# Fitting a nanobody to an Rrf2 family regulator

A helical glutamate stands out at this binding site, where it hydrogen-bonds to the backbone of two consecutive residues in the starting nanobody's CDR3 loop. It belongs to the target, an Rrf2 family transcriptional regulator from a Chloroflexota bacterium.

Target sequence: MRMSSQVEYGLRAMLDIALNGSEGPVQAGDIHRRQGIDEHFISQILLMLRRAGLIESLRGRQGGHRLARPASLITVLEIIEALEGSDEARDRTGRGNIIEVAVVRDAWNEARDRVRCCFRDVTLADLCERRNALSTSSYMI

Starting nanobody: QVQLQESGGGLVQAGGSLRLSCAASGSSVSGATITWYRQAPGKQREWVATMYDDGRIKYASSVEGRFTLSRDNAKNTVYLQMNSLKPEDTAVYYCNLMKRGSFYWGQGTQVTVSS

Predicted complex (target, then binder):
């Protein structure tokens, strides 16, 4: 299975907001510059994250985007859920009376559920720690 | 078609209690992440509490110890028990359900706490 561009960019946007939000809300233009994500695409991603309740958007001179909850309380699974297409969209045609369709879809959904479980216990704060460990790569050999 | 209906809001005196309900149809609350938010007039939406899909529960510091989330799978409903209410808790309360790449919002229920 492959991580979609939307999921990857959403995870990077959330990580950017978490890392750069200590001095105030993070602006979309700064995420664009830091992450190299197209401005139009970043605007769509931020809208999806806000609609899902994972970020808040603030107006005014000190406006921008901030996490809706502490990074330690936002799971990677939640971010994926906010950005991934609905399971309903994947099953919308619903022709389950064809046995081969049901078998293939059940196998796919089972594997997908196992992948999703891997992200249930990984938090945005865990990703911040991993990123910071790499950036302090004073060392090494 | 998934629908969420909040209920149980109303007017209460400071120190009182209310129980909010978030009843779901078209999707099960079991295996879902349920989050309560609130929004007071002229203020930004504020996170209140989350029940994760595995049953873990977390609260905002402003409500911890006073608010309790619970789930009734048989009634397909999540409850927010609000005790020791303060005027600062006055807001419209919204529930959000997130499951399998989808999320849904209720229409909200008004809570007003008079001093």
């Amino acid at each position: 299975m492959r991580m979609s561009s939307q999921v990857e960019y959403g995870l990077r946007a959330m990580l950017d907001i978490a890392l750069n939000g200590s001095e105030g809300p993070v602006q979309a233009g700064d995420i664009h510059r830091r992450q190299g994500i197209d401005e139009h695409f970043i605007s769509q991603i931020l809208l999806m994250l806000r609609r899902a309740g994972l970020i808040e958007s603030l107006r005014g001179r000190q406006g921008g985007h901030r996490l809706a909850r502490p990074a330690s309380l936002i799971t990677v699974l939640e971010i994926i859920e906010a950005l991934e297409g609905s399971d309903e969209a994947r099953d919308r045609t619903g022709r389950g009376n064809i046995i081969e369709v049901a078998v293939v879809r059940d196998a796919w959904n089972e594997a997908r559920d196992r992948v999703r479980c891997c992200f249930r216990d990984v938090t945005l704060a865990d990703l911040c720690e991993r990123r910071n460990a790499l950036s302090t790569s004073s060392y090494m050999i | 078609q998934v629908q969420l209906q909040e209920s149980g809001g109303g007017l209460v005196q400071a120190g009182g209690s209310l129980r909010l309900s978030c009843a779901a149809s078209g999707s099960s609350v079991s295996g879902a992440t349920i989050t309560w938010y609130r929004q007071a007039p002229g203020k930004q939406r504020e996170w209140v509490a989350t029940m994760y899909d595995d049953g873990r529960i977390k609260y905002a510091s402003s409500v911890e110890g006073r608010f309790t989330l619970s789930r009734d799978n048989a009634k397909n409903t999540v409850y927010l028990q609000m005790n020791s209410l303060k005027p600062e808790d006055t807001a419209v309360y919204y529930c959000n359900l997130m499951k399998r790449g989808s999320f849904y919002w209720g229409q909200g229920t008004q809570v007003t706490v008079s001093s």

All structures here are computer models, and all effects on binding are predicted from them rather than measured. Numbering runs sequentially along each chain and follows no antibody scheme.

The glutamate is the target's Glu81. Elsewhere, the nanobody's CDR2 meets target residues Leu73, Glu78 and Arg120, while its framework lies against Gly53, Glu56 and Arg69.

## N96L

Asn96, in the binder's CDR3, only grazes the target's Ala52. Following N96L, the target is predicted to be bound less well than by the starting design, so asparagine stays. The mutant cannot be placed reliably, leaving no contacts to explain the loss.

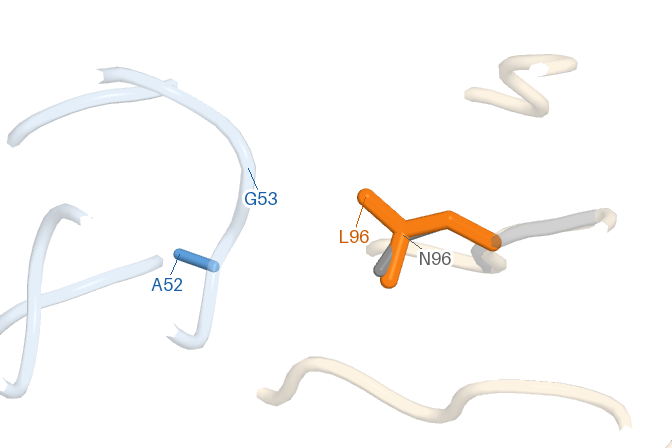
N96L laid onto the earlier pose, with the old side chain gray, the new one orange, and target residues Ala52 and Gly53 blue. Only one of the repeated predictions is pictured each time, with dashes for its possible hydrogen bonds; a bond that most other predictions lack is treated as absent in the text.

## R100K

Arg100 of CDR3 hydrogen-bonds through its backbone to the target's Glu81. With R100K, predicted binding improves, and the mutant becomes the best design so far. Lysine keeps that bond and adds a salt bridge to the target's Asp113, although binder Tyr37 stops resting against Gly53. Since the charge is unchanged, the gain may come from how the slimmer side chain positions it.

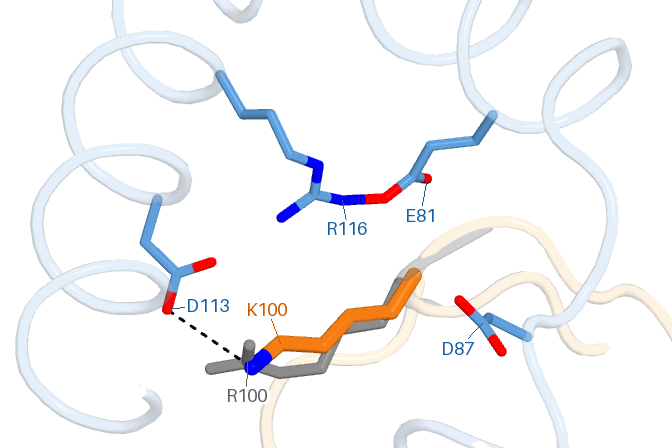
R100K with target residues Glu81, Asp87, Asp113 and Arg116.

## F103G

The ring of Phe103, in CDR3, lies against the target's Arg51 and Ala52. F103G is predicted to be strongly affinity-enhancing and is carried forward.

Glycine scarcely reaches either residue, but contacts shift elsewhere. Binder Tyr37 and Tyr52 gain packing against target Ala68 and Glu78, while packing against Leu58, Pro70 and Arg120 is lost and binder Asp53 nears the like-charged Glu81. Removing the ring may let the whole nanobody settle into a better position.

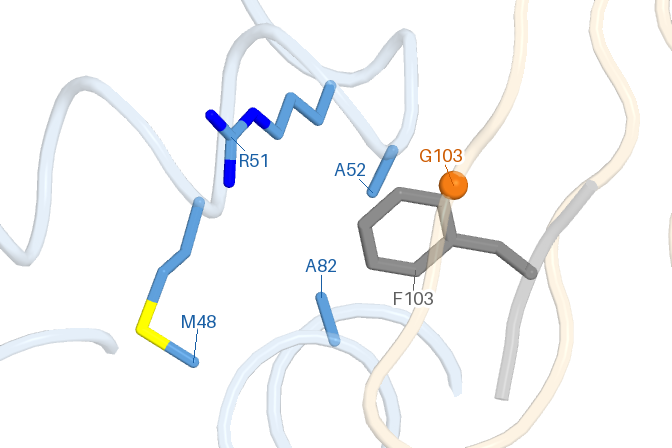
F103G with target residues Met48, Arg51, Ala52 and Ala82.

## M98L

Met98 of CDR3 rests on the target's Ala52 and Glu78. Following M98L, the nanobody is expected to bind more strongly, and leucine is kept. It holds both contacts and adds Glu81 and Ala82, while binder Trp105 gains packing and a hydrogen bond at the target's Arg51. Branched leucine probably fits the patch formed by two alanines and the glutamates' carbon stems more snugly.

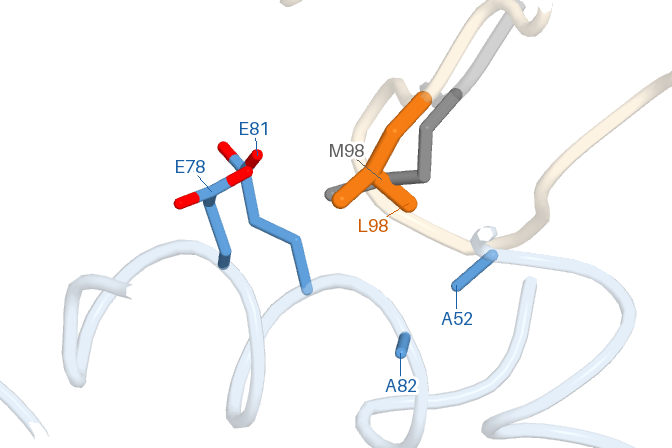
M98L with target residues Ala52, Glu78, Glu81 and Ala82.

## T33K

Thr33, in CDR1, makes glancing contact with the target's Glu78. The computed effect of T33K on binding is highly unfavorable, and threonine remains. No dependable bound arrangement emerges. Nearby glutamates might seem to invite a lysine, but a charge here may lose more by shedding water than it recovers by pairing.

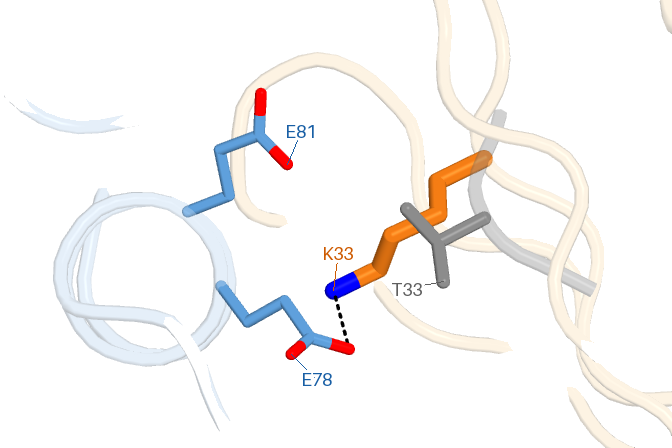
T33K with target residues Glu78 and Glu81.

## S102G

Ser102 of CDR3 just brushes the target's Glu81. Following S102G, the target is predicted to be bound better than by the best design so far, and the mutation is adopted. Gly102 forms a hydrogen bond with Glu81, backbone to backbone. Glycine's conformational freedom plausibly lets the loop turn to make it.

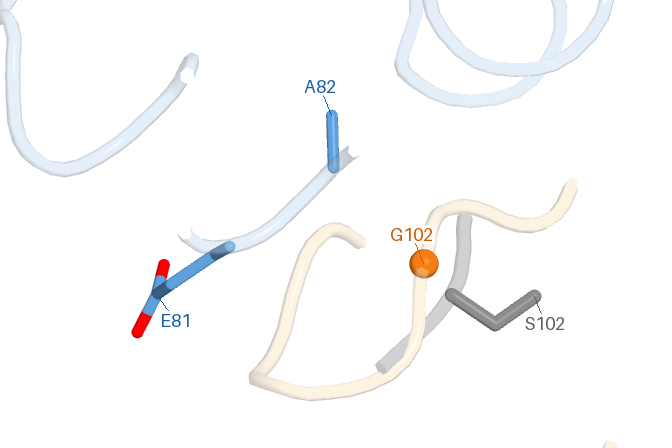
S102G with target residues Glu81 and Ala82.

## T33Y

This mutant puts an aromatic ring in place of binder Thr33, which hardly reaches the target's Glu78. Relative to the best design so far, modelled binding is essentially unchanged, and the mutation is not kept. Tyr33 packs against Glu78, but binder Tyr52 loses its own contact there, and binder Gln44 loses a hydrogen bond to the target's Arg66. Gains and losses appear to cancel.

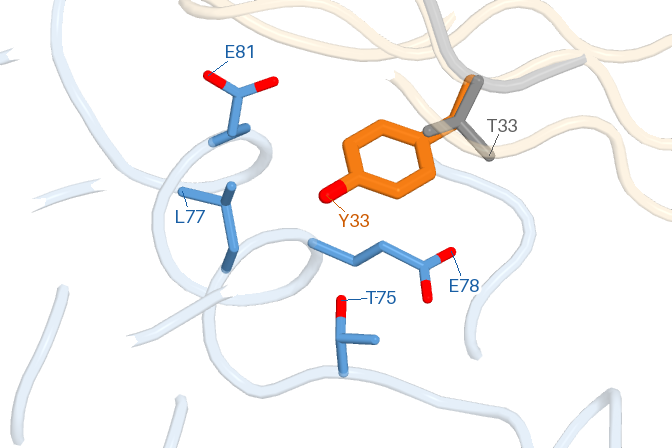
T33Y with target residues Thr75, Leu77, Glu78 and Glu81.

## G103D

The binder's Gly103 has only faint contact with the target's Arg51 and Ala52. G103D is predicted to be sharply affinity-lowering, so glycine stays. The mutant has no well-defined placement. Any attraction to Arg51 is probably outweighed by the cost of fitting a side chain against the end of that helix.

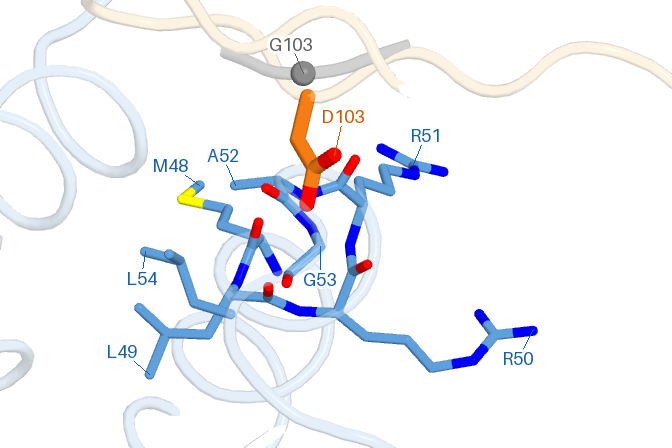
G103D laid onto the earlier pose, with target residues Met48 through Leu54.

## T50A

Thr50, in the binder's CDR2, lightly touches the target's Arg69. Following T50A, the nanobody is expected to bind about as strongly as before, and threonine is retained. Alanine makes no consistent target contact, while binder Lys100 regains a salt bridge to Asp113 that comes and goes between models. The threonine hydroxyl seems to contribute little.

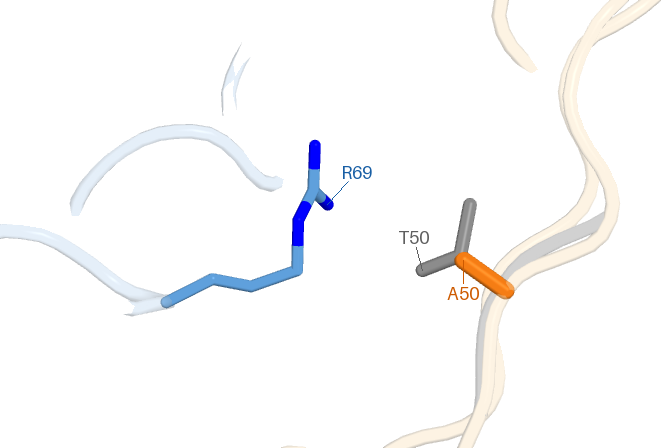
T50A with target residue Arg69.

## G103Q

A neutral amide replaces binder Gly103, which skims the target's Arg51 and Ala52. The predicted effect is strongly unfavorable, and the mutant is set aside.

Glutamine packs against both residues, and some contacts appear elsewhere, including a salt bridge from binder Arg45 to target Glu56. However, binder Tyr37 loses its packing against Ala68 and Arg69, and binder Asn96 its hydrogen bond to the Arg51 backbone. Like phenylalanine, glutamine may buy local contact at the expense of overall fit.

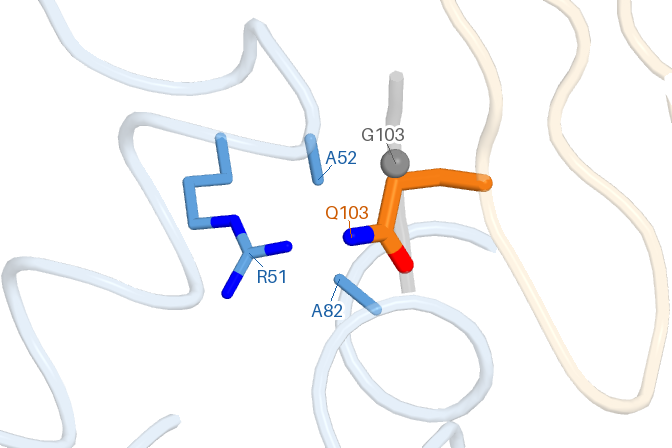
G103Q with target residues Arg51, Ala52 and Ala82.

## G103E

Here glutamate takes the place of binder Gly103, at the fringe of the target's Arg51 and Ala52. Relative to the best design so far, computed binding deteriorates greatly, and glycine is again retained. No trustworthy complex is obtained. Because neutral glutamine also fares badly, bulk is a likelier common cause than charge alone.

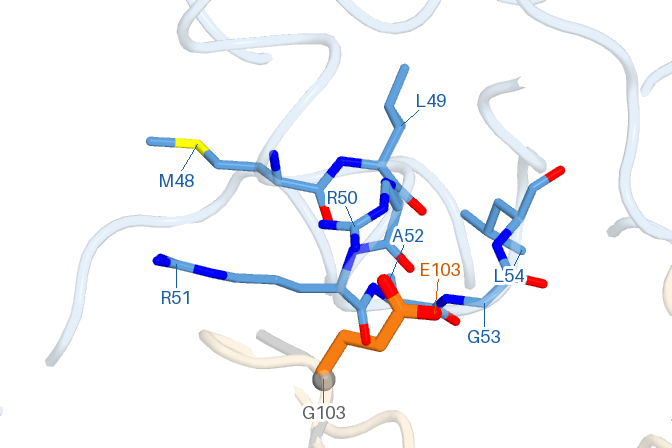
G103E laid onto the earlier pose, with target residues Met48 through Leu54.

## L98K

The binder's Leu98 nestles among the target's Ala52, Glu78, Glu81 and Ala82. L98K is predicted to lower affinity severely, so leucine stays. The mutant's placement is uncertain. Despite its acidic rim, this patch probably presents a nonpolar floor that is ill suited to an ammonium group.

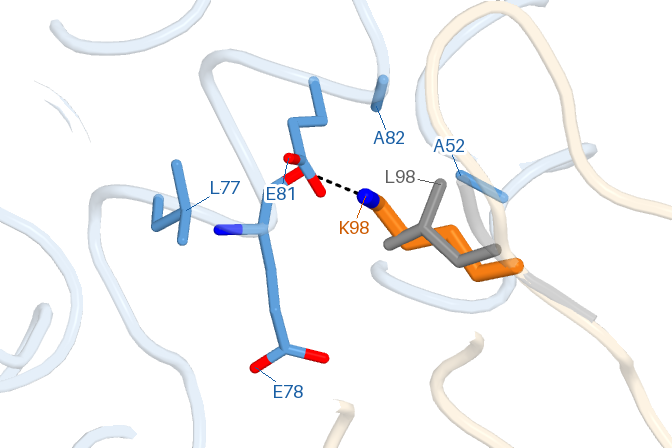
L98K with target residues Ala52, Leu77, Glu78, Glu81 and Ala82.

## D53N

Asp53 of CDR2 lies against the target's Arg120 and forms a salt bridge with it, but also sits near the negative Glu81. Following D53N, the target is predicted to be bound about as well as before, and aspartate remains. Asparagine only grazes Leu77, Glu81 and Arg120. Removing the charge probably sacrifices an attraction and relieves a repulsion of similar size.

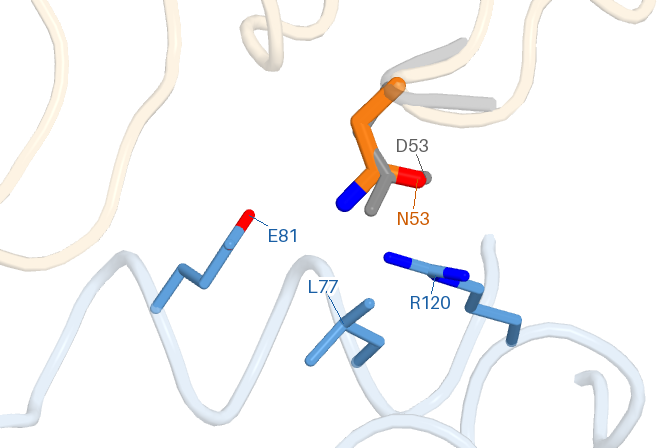
D53N with target residues Leu77, Glu81 and Arg120.

## L98R

Arginine replaces binder Leu98, which contacts the target's Ala52, Glu78, Glu81 and Ala82. Modelled binding deteriorates steeply, and the mutation is dropped. There is no reliable structure to inspect, but the parallel with lysine suggests that a long, charged side chain does not suit this patch.

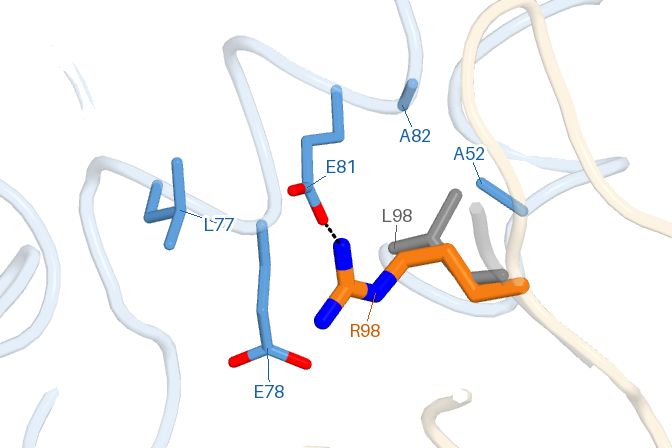
L98R with target residues Ala52, Leu77, Glu78, Glu81 and Ala82.

## T33E

Binder Thr33, in marginal contact with the target's Glu78, becomes glutamate. T33E is predicted to be strongly affinity-lowering and is not adopted. Its binding geometry is unresolved. Repulsion from Glu78 may contribute, but with lysine also disfavored and tyrosine tolerated, the position seems to resist charge of either sign.

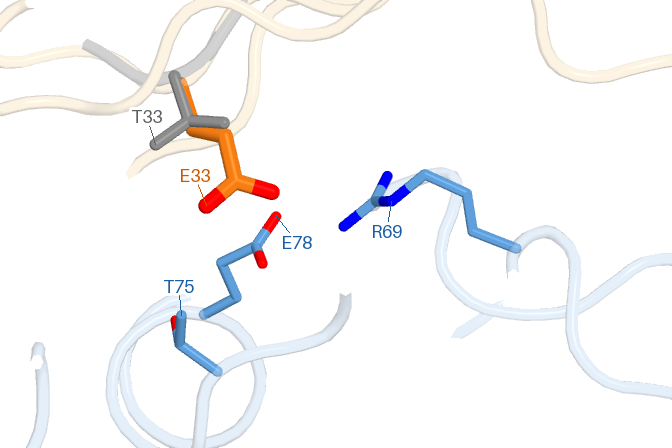
T33E laid onto the earlier pose, with target residues Arg69, Thr75 and Glu78.

## The design with M98L, R100K, S102G and F103G

The best design overall carries these four CDR3 mutations. It is predicted to bind far better than the starting nanobody, and its interface is modelled with confidence.

Final sequence: QVQLQESGGGLVQAGGSLRLSCAASGSSVSGATITWYRQAPGKQREWVATMYDDGRIKYASSVEGRFTLSRDNAKNTVYLQMNSLKPEDTAVYYCNLLKKGGGYWGQGTQVTVSS

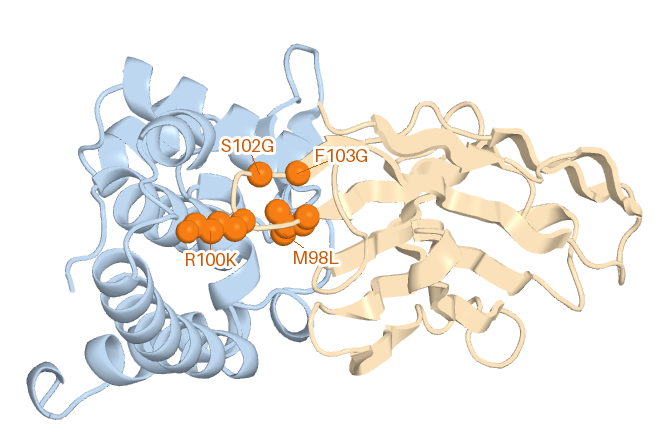
The final complex, with the target pale blue, the binder pale orange, and side chains that differ from the start as orange spheres.

## What this target wants from a binder

The predictions favor a compact nonpolar side chain at binder position 98, with leucine covering the target's Ala52, Glu78, Glu81 and Ala82. They favor glycine at 102, which joins Gly101 in bonding to the Glu81 backbone, and glycine at 103. Lysine is preferred to arginine at 100, though its partner varies and is the target's Asp87 in the final model.

Aromatic binder residues, none of them tested by mutation, carry much of the remaining modelled interface. Tyr37 and Trp47 meet the target's Arg69, Tyr52 lies on Thr75 and Glu78, and Trp105 rests on Arg51 and Gly53. Binder positions 50 and 53 tolerate the modest changes tried.

The predictions argue against leucine at 96, either charge at 33, positive charge at 98 and every side chain tried at 103. Overall they favor close nonpolar fit and backbone hydrogen bonds over new charges placed beside opposite charges on the target.